Scientist: The binder covers a pair of target helices and the loop between them, a surface with a hydrophobic middle and charged edges. The target is an RNA polymerase sigma-70 region 4 domain-containing protein from Leptotrichia.

Target sequence: MTKTEVNETKNIKQETIIDSVRRGRTIGSSLKSLKTNYRNMQEEIFEKAKNGEVTAEDVANTLNALKNVETAEREMQSFMETTKNYDDGKLSEEDRNKIYHYYKTGDFTQVELSNIYNTNQPMISRIITEKEKELKNR

Starting minibinder, 67 residues: MSEEDVKKAVQEIIDEYRERGAKISPENARKFVEAVAQALRESGEVDDEESMEAVLRVIRSLLERLQ

Computed backbone of the complex, before any changes:
């Protein structure tokens, strides 16, 4: 294997991991938006109910908003179960560098990274601390 | 949407506003129950009268806690 072929293989693996994380964040972003919409509808319908102004359409819309939240929650749970693959103790130096890179973008929490790399949050925290120490010694 | 899903949705709405100390008059509670009944009839999810009355009984009970 040439050096170029090895690098291409590692890049494909890394893009697969990144795509999985992007799907998870898309689901999470959608869930946040749907919960906000449901909360707003709850407030509107209750104020209308207090004033005797609620309609059947208001009720139907609020119930549909709740259904959308519950559907998105099930999708998130299914996604998280699908990504719980066992890969214990096999974080390479390249994996550790990628973990640090993605953490510093601000796009990923330590818990999310632990799930992506099939490890635990204390290990992610340790990796981040070690990389920060390396930067301190530059 | 099942009878249980509607009861859960209404319960969550009412519980959240009960914690805020919100109140509803008996007349406005009746109007809310009527709006729920109409929405369920139009959806077709609860179309037998016994199931409809069971759902509405639970919703009336929850609304009484806000009066």
């Amino acid at each position: 294997m040439t050096k170029t072929e090895v690098n291409e293989t590692k890049n494909i693996k890394q893009e697969t991991i990144i795509d999985s994380v992007r799907r998870g964040r898309t689901i999470g972003s959608s869930l946040k938006s749907l919960k906000t919409n449901y909360r707003n509808m709850q407030e509107e319908i209750f104020e209308k109910a207090k004033n005797g102004e609620v309609t059947a359409e208001d009720v139907a819309n609020t119930l549909n908003a709740l259904k959308n939240v519950e559907t998105a929650e099930r999708e998130m749970q299914s996604f998280m179960e699908t990504t719980k693959n066992y890969d214990d103790g096999k974080l390479s130096e390249e994996d550790r560098n990628k973990i640090y890179h993605y953490y510093k973008t601000g796009d990923f929490t330590q818990v999310e990274l632990s799930n992506i790399y099939n490890t635990n949050q204390p290990m992610i925290s340790r990796i981040i601390t070690e990389k920060e120490k390396e930067l301190k010694n530059r | 949407m099942s009878e249980e899903d509607v009861k859960k949705a209404v319960q969550e709405i009412i519980d959240e506003y009960r914690e805020r100390g919100a109140k509803i008059s008996p007349e406005n509670a009746r109007k809310f129950v009527e709006a729920v009944a109409q929405a369920l009839r139009e959806s077709g999810e609860v179309d037998d009268e016994e199931s409809m009355e069971a759902v509405l009984r639970v919703i009336r009970s929850l609304l009484e806690r806000l009066q």

How do they fit together?

Colleague: Every structure and outcome here is a computed prediction, and none comes from an assay. The binder's first helix lies along target Gln42, Glu43 and Phe46, while its second covers the target loop and reaches Val59. Each trial modifies the best design so far, the parent.

Scientist: What does E16D do, in the binder's first helix?

Colleague: Predicted binding is about unchanged, so the parent stays. Glu16 has no steady contact, and the shorter Asp merely puts a negative charge near target Glu43.

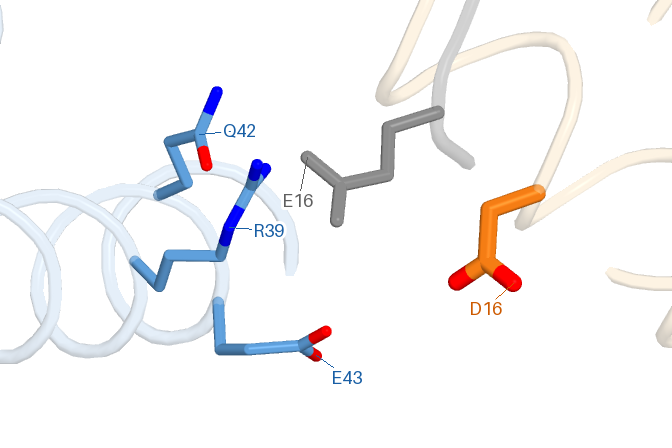
E16D near target Arg39, Gln42 and Glu43, with the old side chain gray, the new one orange and target residues blue. These views use one predicted model apiece and draw its polar contacts as dashes; the text counts only contacts that most of the models share.

Scientist: And the opposite charge, E16R?

Colleague: It comes out ahead in the prediction and becomes the parent. Arginine's long side chain hydrogen-bonds to target Gln42, which apparently outweighs having the positive target Arg39 nearby.

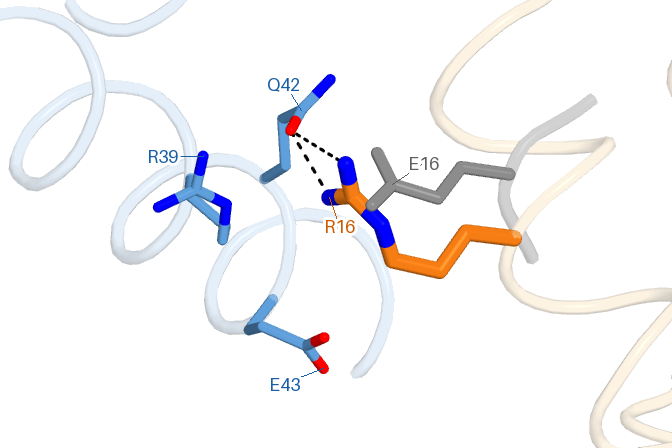
E16R with target Arg39, Gln42 and Glu43.

Scientist: What about D5G in the first helix, with A35S and L40F in the second?

Colleague: Predicted binding is weaker. Gly5 removes a like charge near target Glu70, Ser35 hydrogen-bonds to the target Val54 backbone, and Phe40 meets target Leu63. However, binder Tyr17 loses its bond to the target Glu43 backbone, and glycine may destabilize the helix. No single mutation can be blamed.

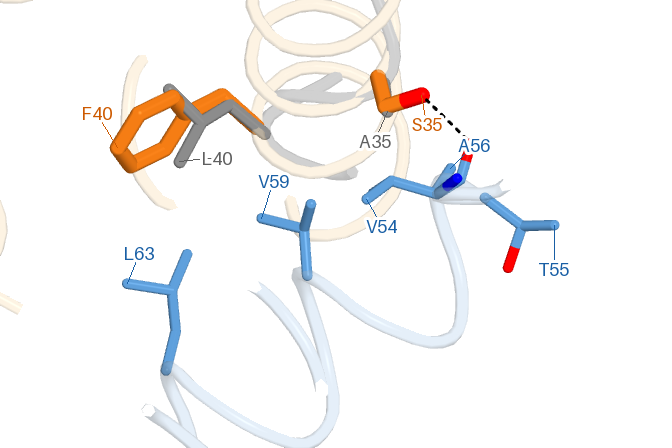
A35S and L40F with target Val54, Thr55 and Leu63.

Scientist: Suppose the second helix gets V36A?

Colleague: That is expected to reduce affinity. Val36 rests against target Val59, which alanine hardly reaches, probably leaving a hydrophobic gap. Tyr17 again loses its backbone bond.

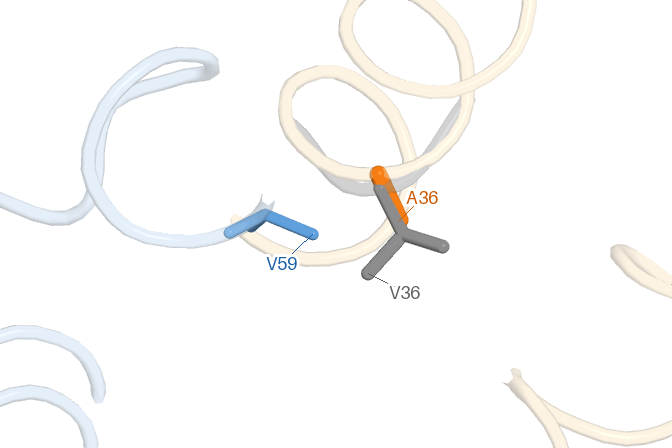
V36A beside target Val59.

Scientist: How does E12Y fare, in the first helix?

Colleague: It is less likely to bind, by the model. Glu12 hydrogen-bonds to target Tyr38, whereas the new ring leans on target Gln42, and binder Arg16 loses its bond there. New contacts nearby seemingly fail to compensate.

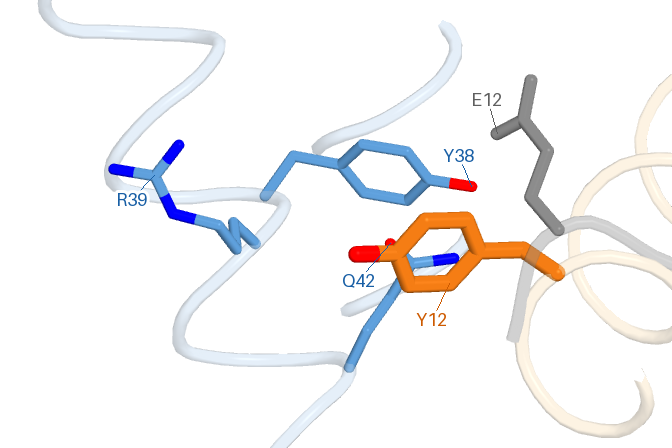
E12Y with target Tyr38 and Gln42.

Scientist: And N28Y, early in the second helix?

Colleague: It falls far behind in the prediction. Asn28 hydrogen-bonds to the target Lys50 backbone and nestles against target Gly52. A ring may be too bulky there, though the variant cannot be placed reliably enough to tell.

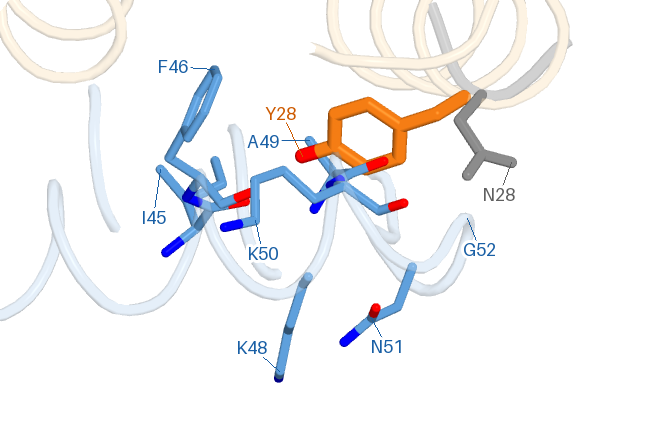
N28Y, laid onto the parent's pose, near target Lys50 and Gly52.

Scientist: What happens with A22N, in the loop after the first helix?

Colleague: It draws level in the prediction and is not kept. Ala22 only grazes target Phe46 and Lys50. Asparagine makes fuller contact with Phe46, but binder Tyr17 loses a hydrogen bond to target Glu43, perhaps an even trade.

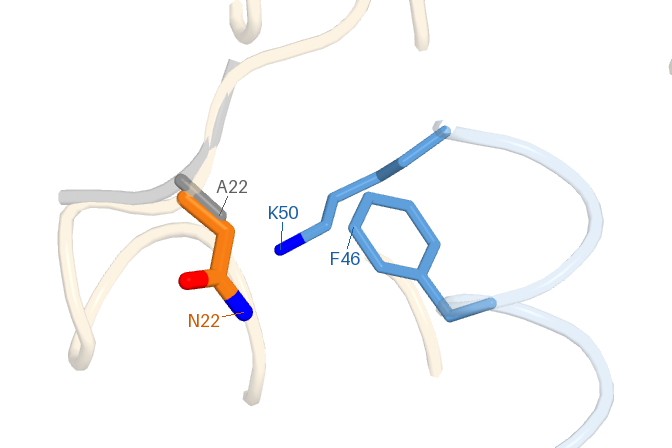
A22N with target Phe46 and Lys50.

Scientist: What if position 12 gets E12Q?

Colleague: Predicted binding is stronger, making this the new parent. Glutamine keeps the hydrogen bond to target Tyr38 while shedding the charge. Binder Lys8 gains contact with target Leu66, but some contacts with target Glu43 and Lys50 go, so the reason for the gain is unclear.

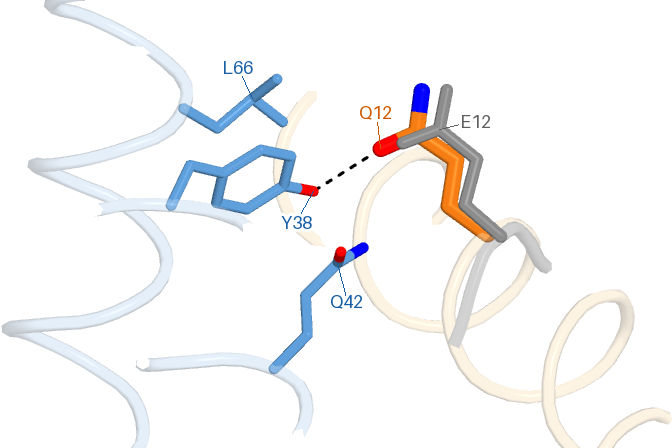
E12Q with target Tyr38, Gln42 and Leu66.

Scientist: How about K23E in the loop, with N28L and E42K in the second helix?

Colleague: The variant is far less likely to bind, by the model, and has no dependable placement. Binder Lys23 and Glu42 only skim the target. Leucine cannot make Asn28's side-chain hydrogen bond, so it is a suspect, but this trial does not isolate it.

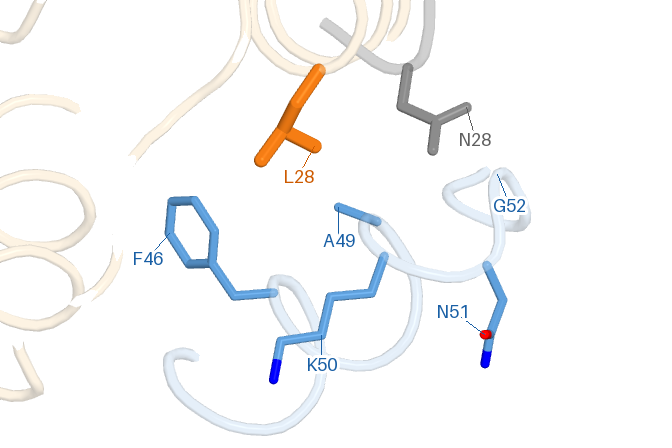
N28L near target Lys50 and Gly52.

Scientist: And R16K, Y17A and F32L, across the first two helices?

Colleague: Together they are expected to reduce affinity. Lys16 loses the bond to target Gln42, and Ala17 loses target Glu43 while still touching Phe46. Phe32 spans target Ile45, Ala49 and Val54, but leucine retains only Val54. Each smaller side chain gives something up, so the cost may be shared.

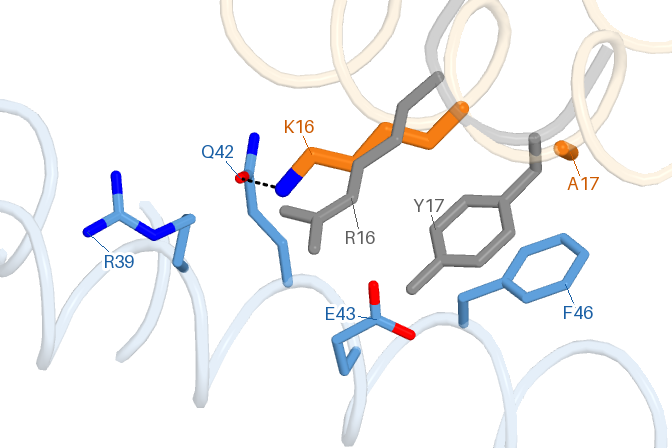
R16K and Y17A with target Gln42, Glu43 and Phe46.

Scientist: Does M1P matter, at the very start of the binder?

Colleague: It comes out behind in the prediction. Methionine lies against target Ala60 and Leu63, and the compact proline keeps only Leu63. Farther off, binder Tyr17 lets go of target Glu43, so the effect may extend beyond the tip.

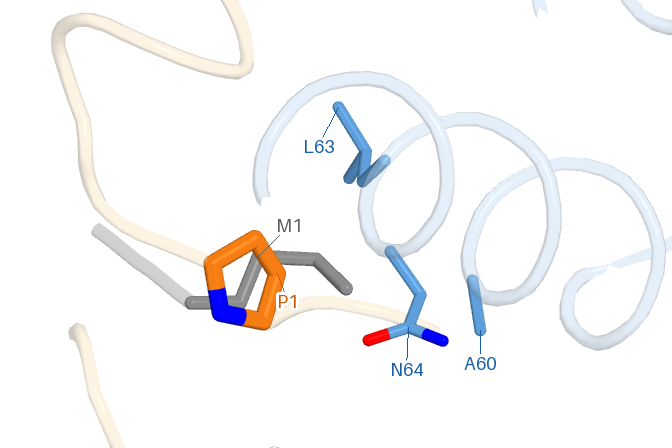
M1P with target Ala60 and Leu63.

Scientist: What does Y17H do?

Colleague: No real change in affinity is expected, and the parent stays. Like tyrosine, histidine hydrogen-bonds to target Glu43 and lies against target Phe46, so a smaller ring seems able to do the same job.

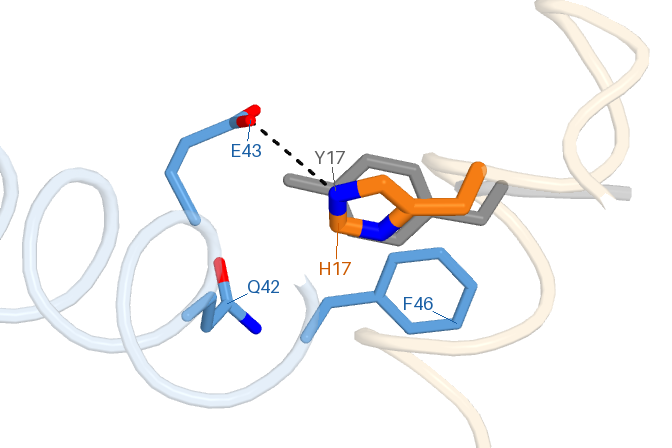
Y17H with target Glu43 and Phe46.

Scientist: What about V6I in the first helix, with K31D and A35M in the second?

Colleague: Predicted binding is far weaker. In the parent, these positions meet target Leu63, Gly52 and the Val54–Thr55 stretch, respectively. Added bulk or the reversed charge could disturb that fit, but the variant's position is too uncertain to say.

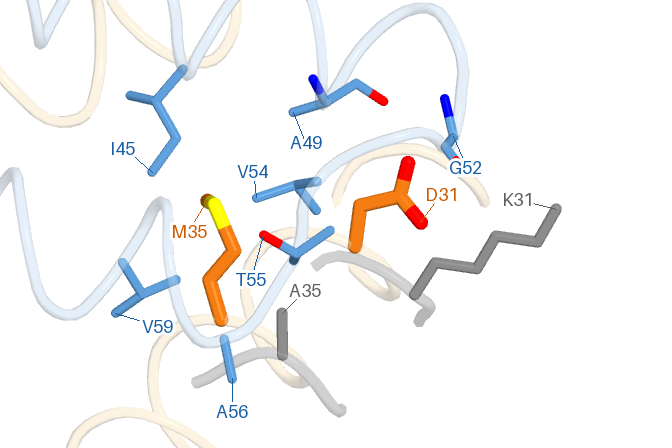
A35M and K31D, laid onto the parent's pose, near target Gly52, Val54 and Thr55.

Scientist: And Q12R?

Colleague: By the model, it is less likely to bind. Arginine gives up the hydrogen bond to target Tyr38, and binder Lys8 loses its salt bridge to target Glu70. As with tyrosine here, the missing Tyr38 bond is a plausible cause.

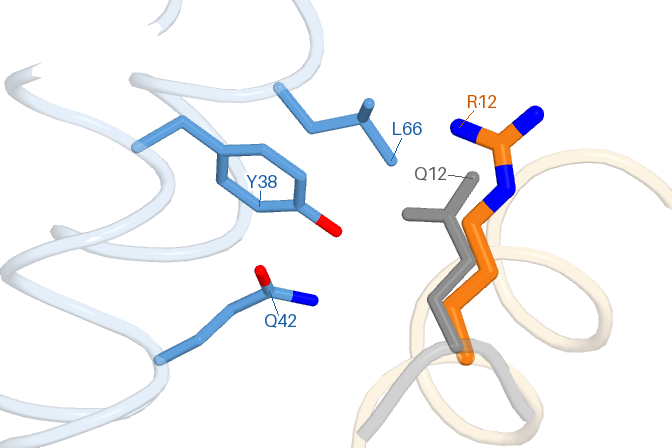
Q12R with target Tyr38, Gln42 and Leu66.

Scientist: Take D5R, I13H and Y17W, all in the first helix. What follows?

Colleague: Affinity is expected to drop sharply. Arg5 turns a repulsion with target Glu70 into a salt bridge, but His13 loses target Phe46 and Trp17 loses target Glu43. The binder shifts, breaking the Lys8 salt bridge and the Gln12 hydrogen bond. The new charge pair apparently cannot offset the disrupted fit.

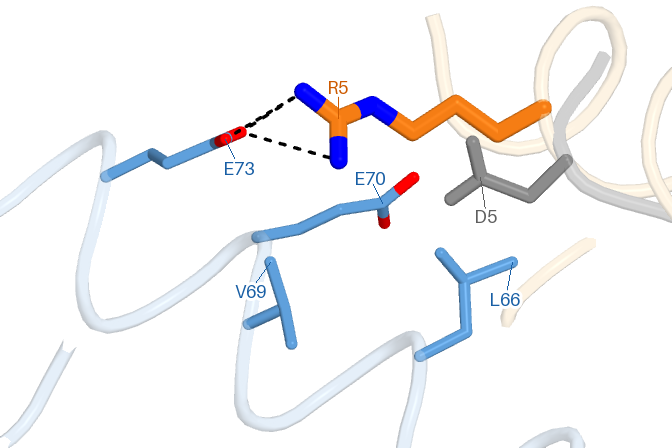
D5R near target Leu66 and Glu70, with the old binder laid onto the new pose.

Scientist: How does A39L do, in the second helix?

Colleague: Predicted binding barely moves, so it is not adopted. Leucine adds target Ala60 to alanine's contacts with Ala56 and Val59, while binder Ile13 and Phe32 lose some packing. There seems to be room, but no net reward.

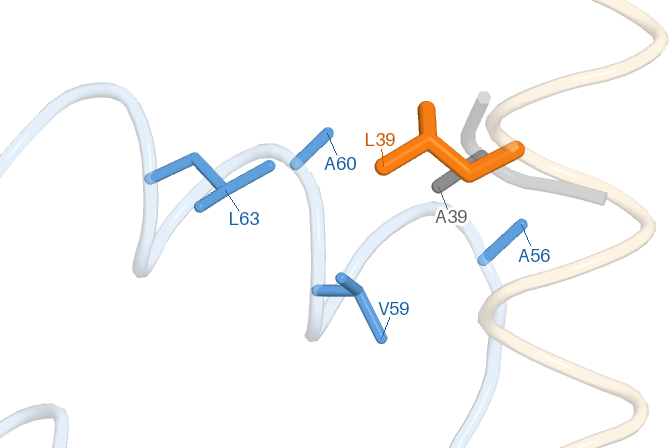
A39L with target Ala56, Val59 and Ala60.

Scientist: And N28D?

Colleague: It lands far behind in the prediction. Aspartate is about asparagine's size, yet loses the bond to the target Lys50 backbone and only brushes the loop. Asparagine probably donates hydrogen to a backbone carbonyl, which aspartate cannot do. Tyrosine and leucine also lack that amide.

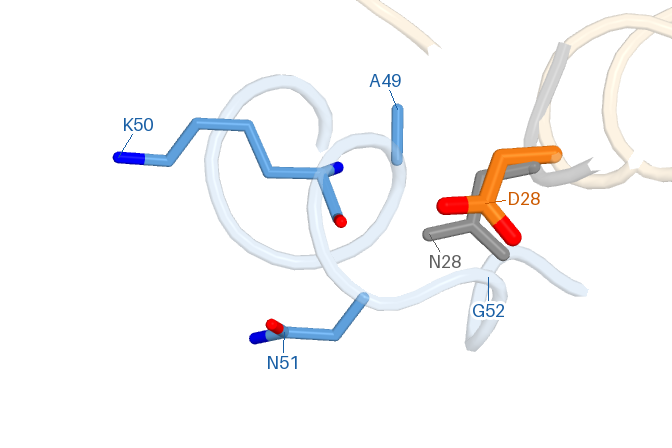
N28D near target Lys50 and Gly52.

Scientist: What do K8L, A9F and Y17F do in the first helix?

Colleague: They are expected to enhance affinity, and this becomes the parent. Leu8 keeps target Leu66 but forfeits the Glu70 salt bridge. Where Ala9 scarcely made contact, Phe9 fits against target Ile45, Thr62 and Leu63. Phe17 loses the Glu43 bond but covers target Phe46, Ala49 and Lys50. Broader hydrophobic burial is the likely reason, though no mutation can take sole credit.

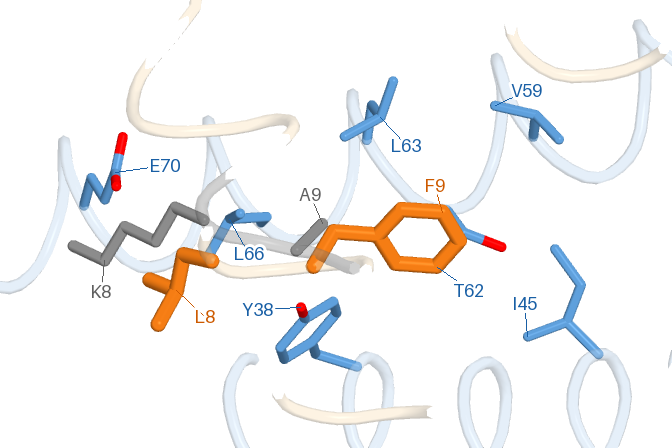
A9F and K8L with target Ile45, Thr62, Leu63 and Leu66.

Scientist: And A35Q, in the second helix?

Colleague: It is about as likely to bind, by the model, so Ala35 stays. Glutamine keeps the contacts with target Val54 and Thr55 and adds a hydrogen bond to the Ala56 backbone. The contacts do not explain why that brings no gain.

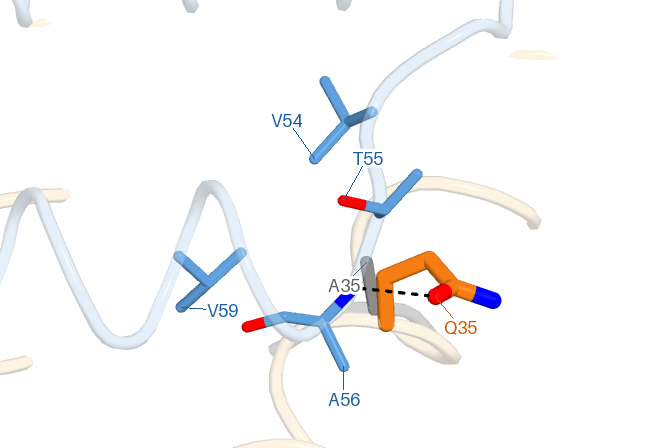
A35Q with target Val54, Thr55 and Ala56.

Scientist: Which design is best overall?

Colleague: The one carrying E16R, E12Q, K8L, A9F and Y17F. Its predicted binding is far stronger than the starting design's, and its interface is modelled with confidence.

Final sequence: MSEEDVKLFVQQIIDRFRERGAKISPENARKFVEAVAQALRESGEVDDEESMEAVLRVIRSLLERLQ

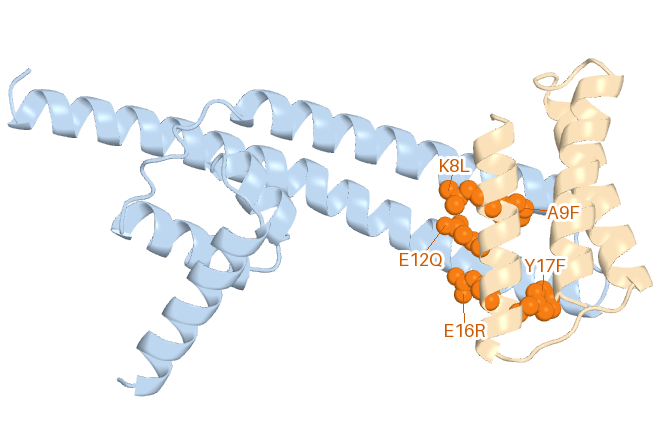
The final complex, with the target pale blue, the binder pale orange and side chains that differ from the start as orange spheres.

Scientist: So what does this target want from a binder?

Colleague: The predictions favor hydrophobic cover over its middle. Binder Leu8, Phe9 and Phe17, supported only as a set, reach from target Leu66 across Ile45 to Phe46. Val36 meets target Val59, and Met1 meets target Leu63.

Around that, they favor well-placed polar groups: Asn28 for the target Lys50 backbone, Gln12 for target Tyr38 and Gln42, and Arg16, which bonds to target Gln42 and, in the final design, joins binder Arg20 in pairing with target Glu43.

They argue against replacing Asn28, shrinking Val36, or putting proline at position 1 or tyrosine or arginine at 12. Extra contacts from binder positions 22, 35 and 39 bring no predicted gain.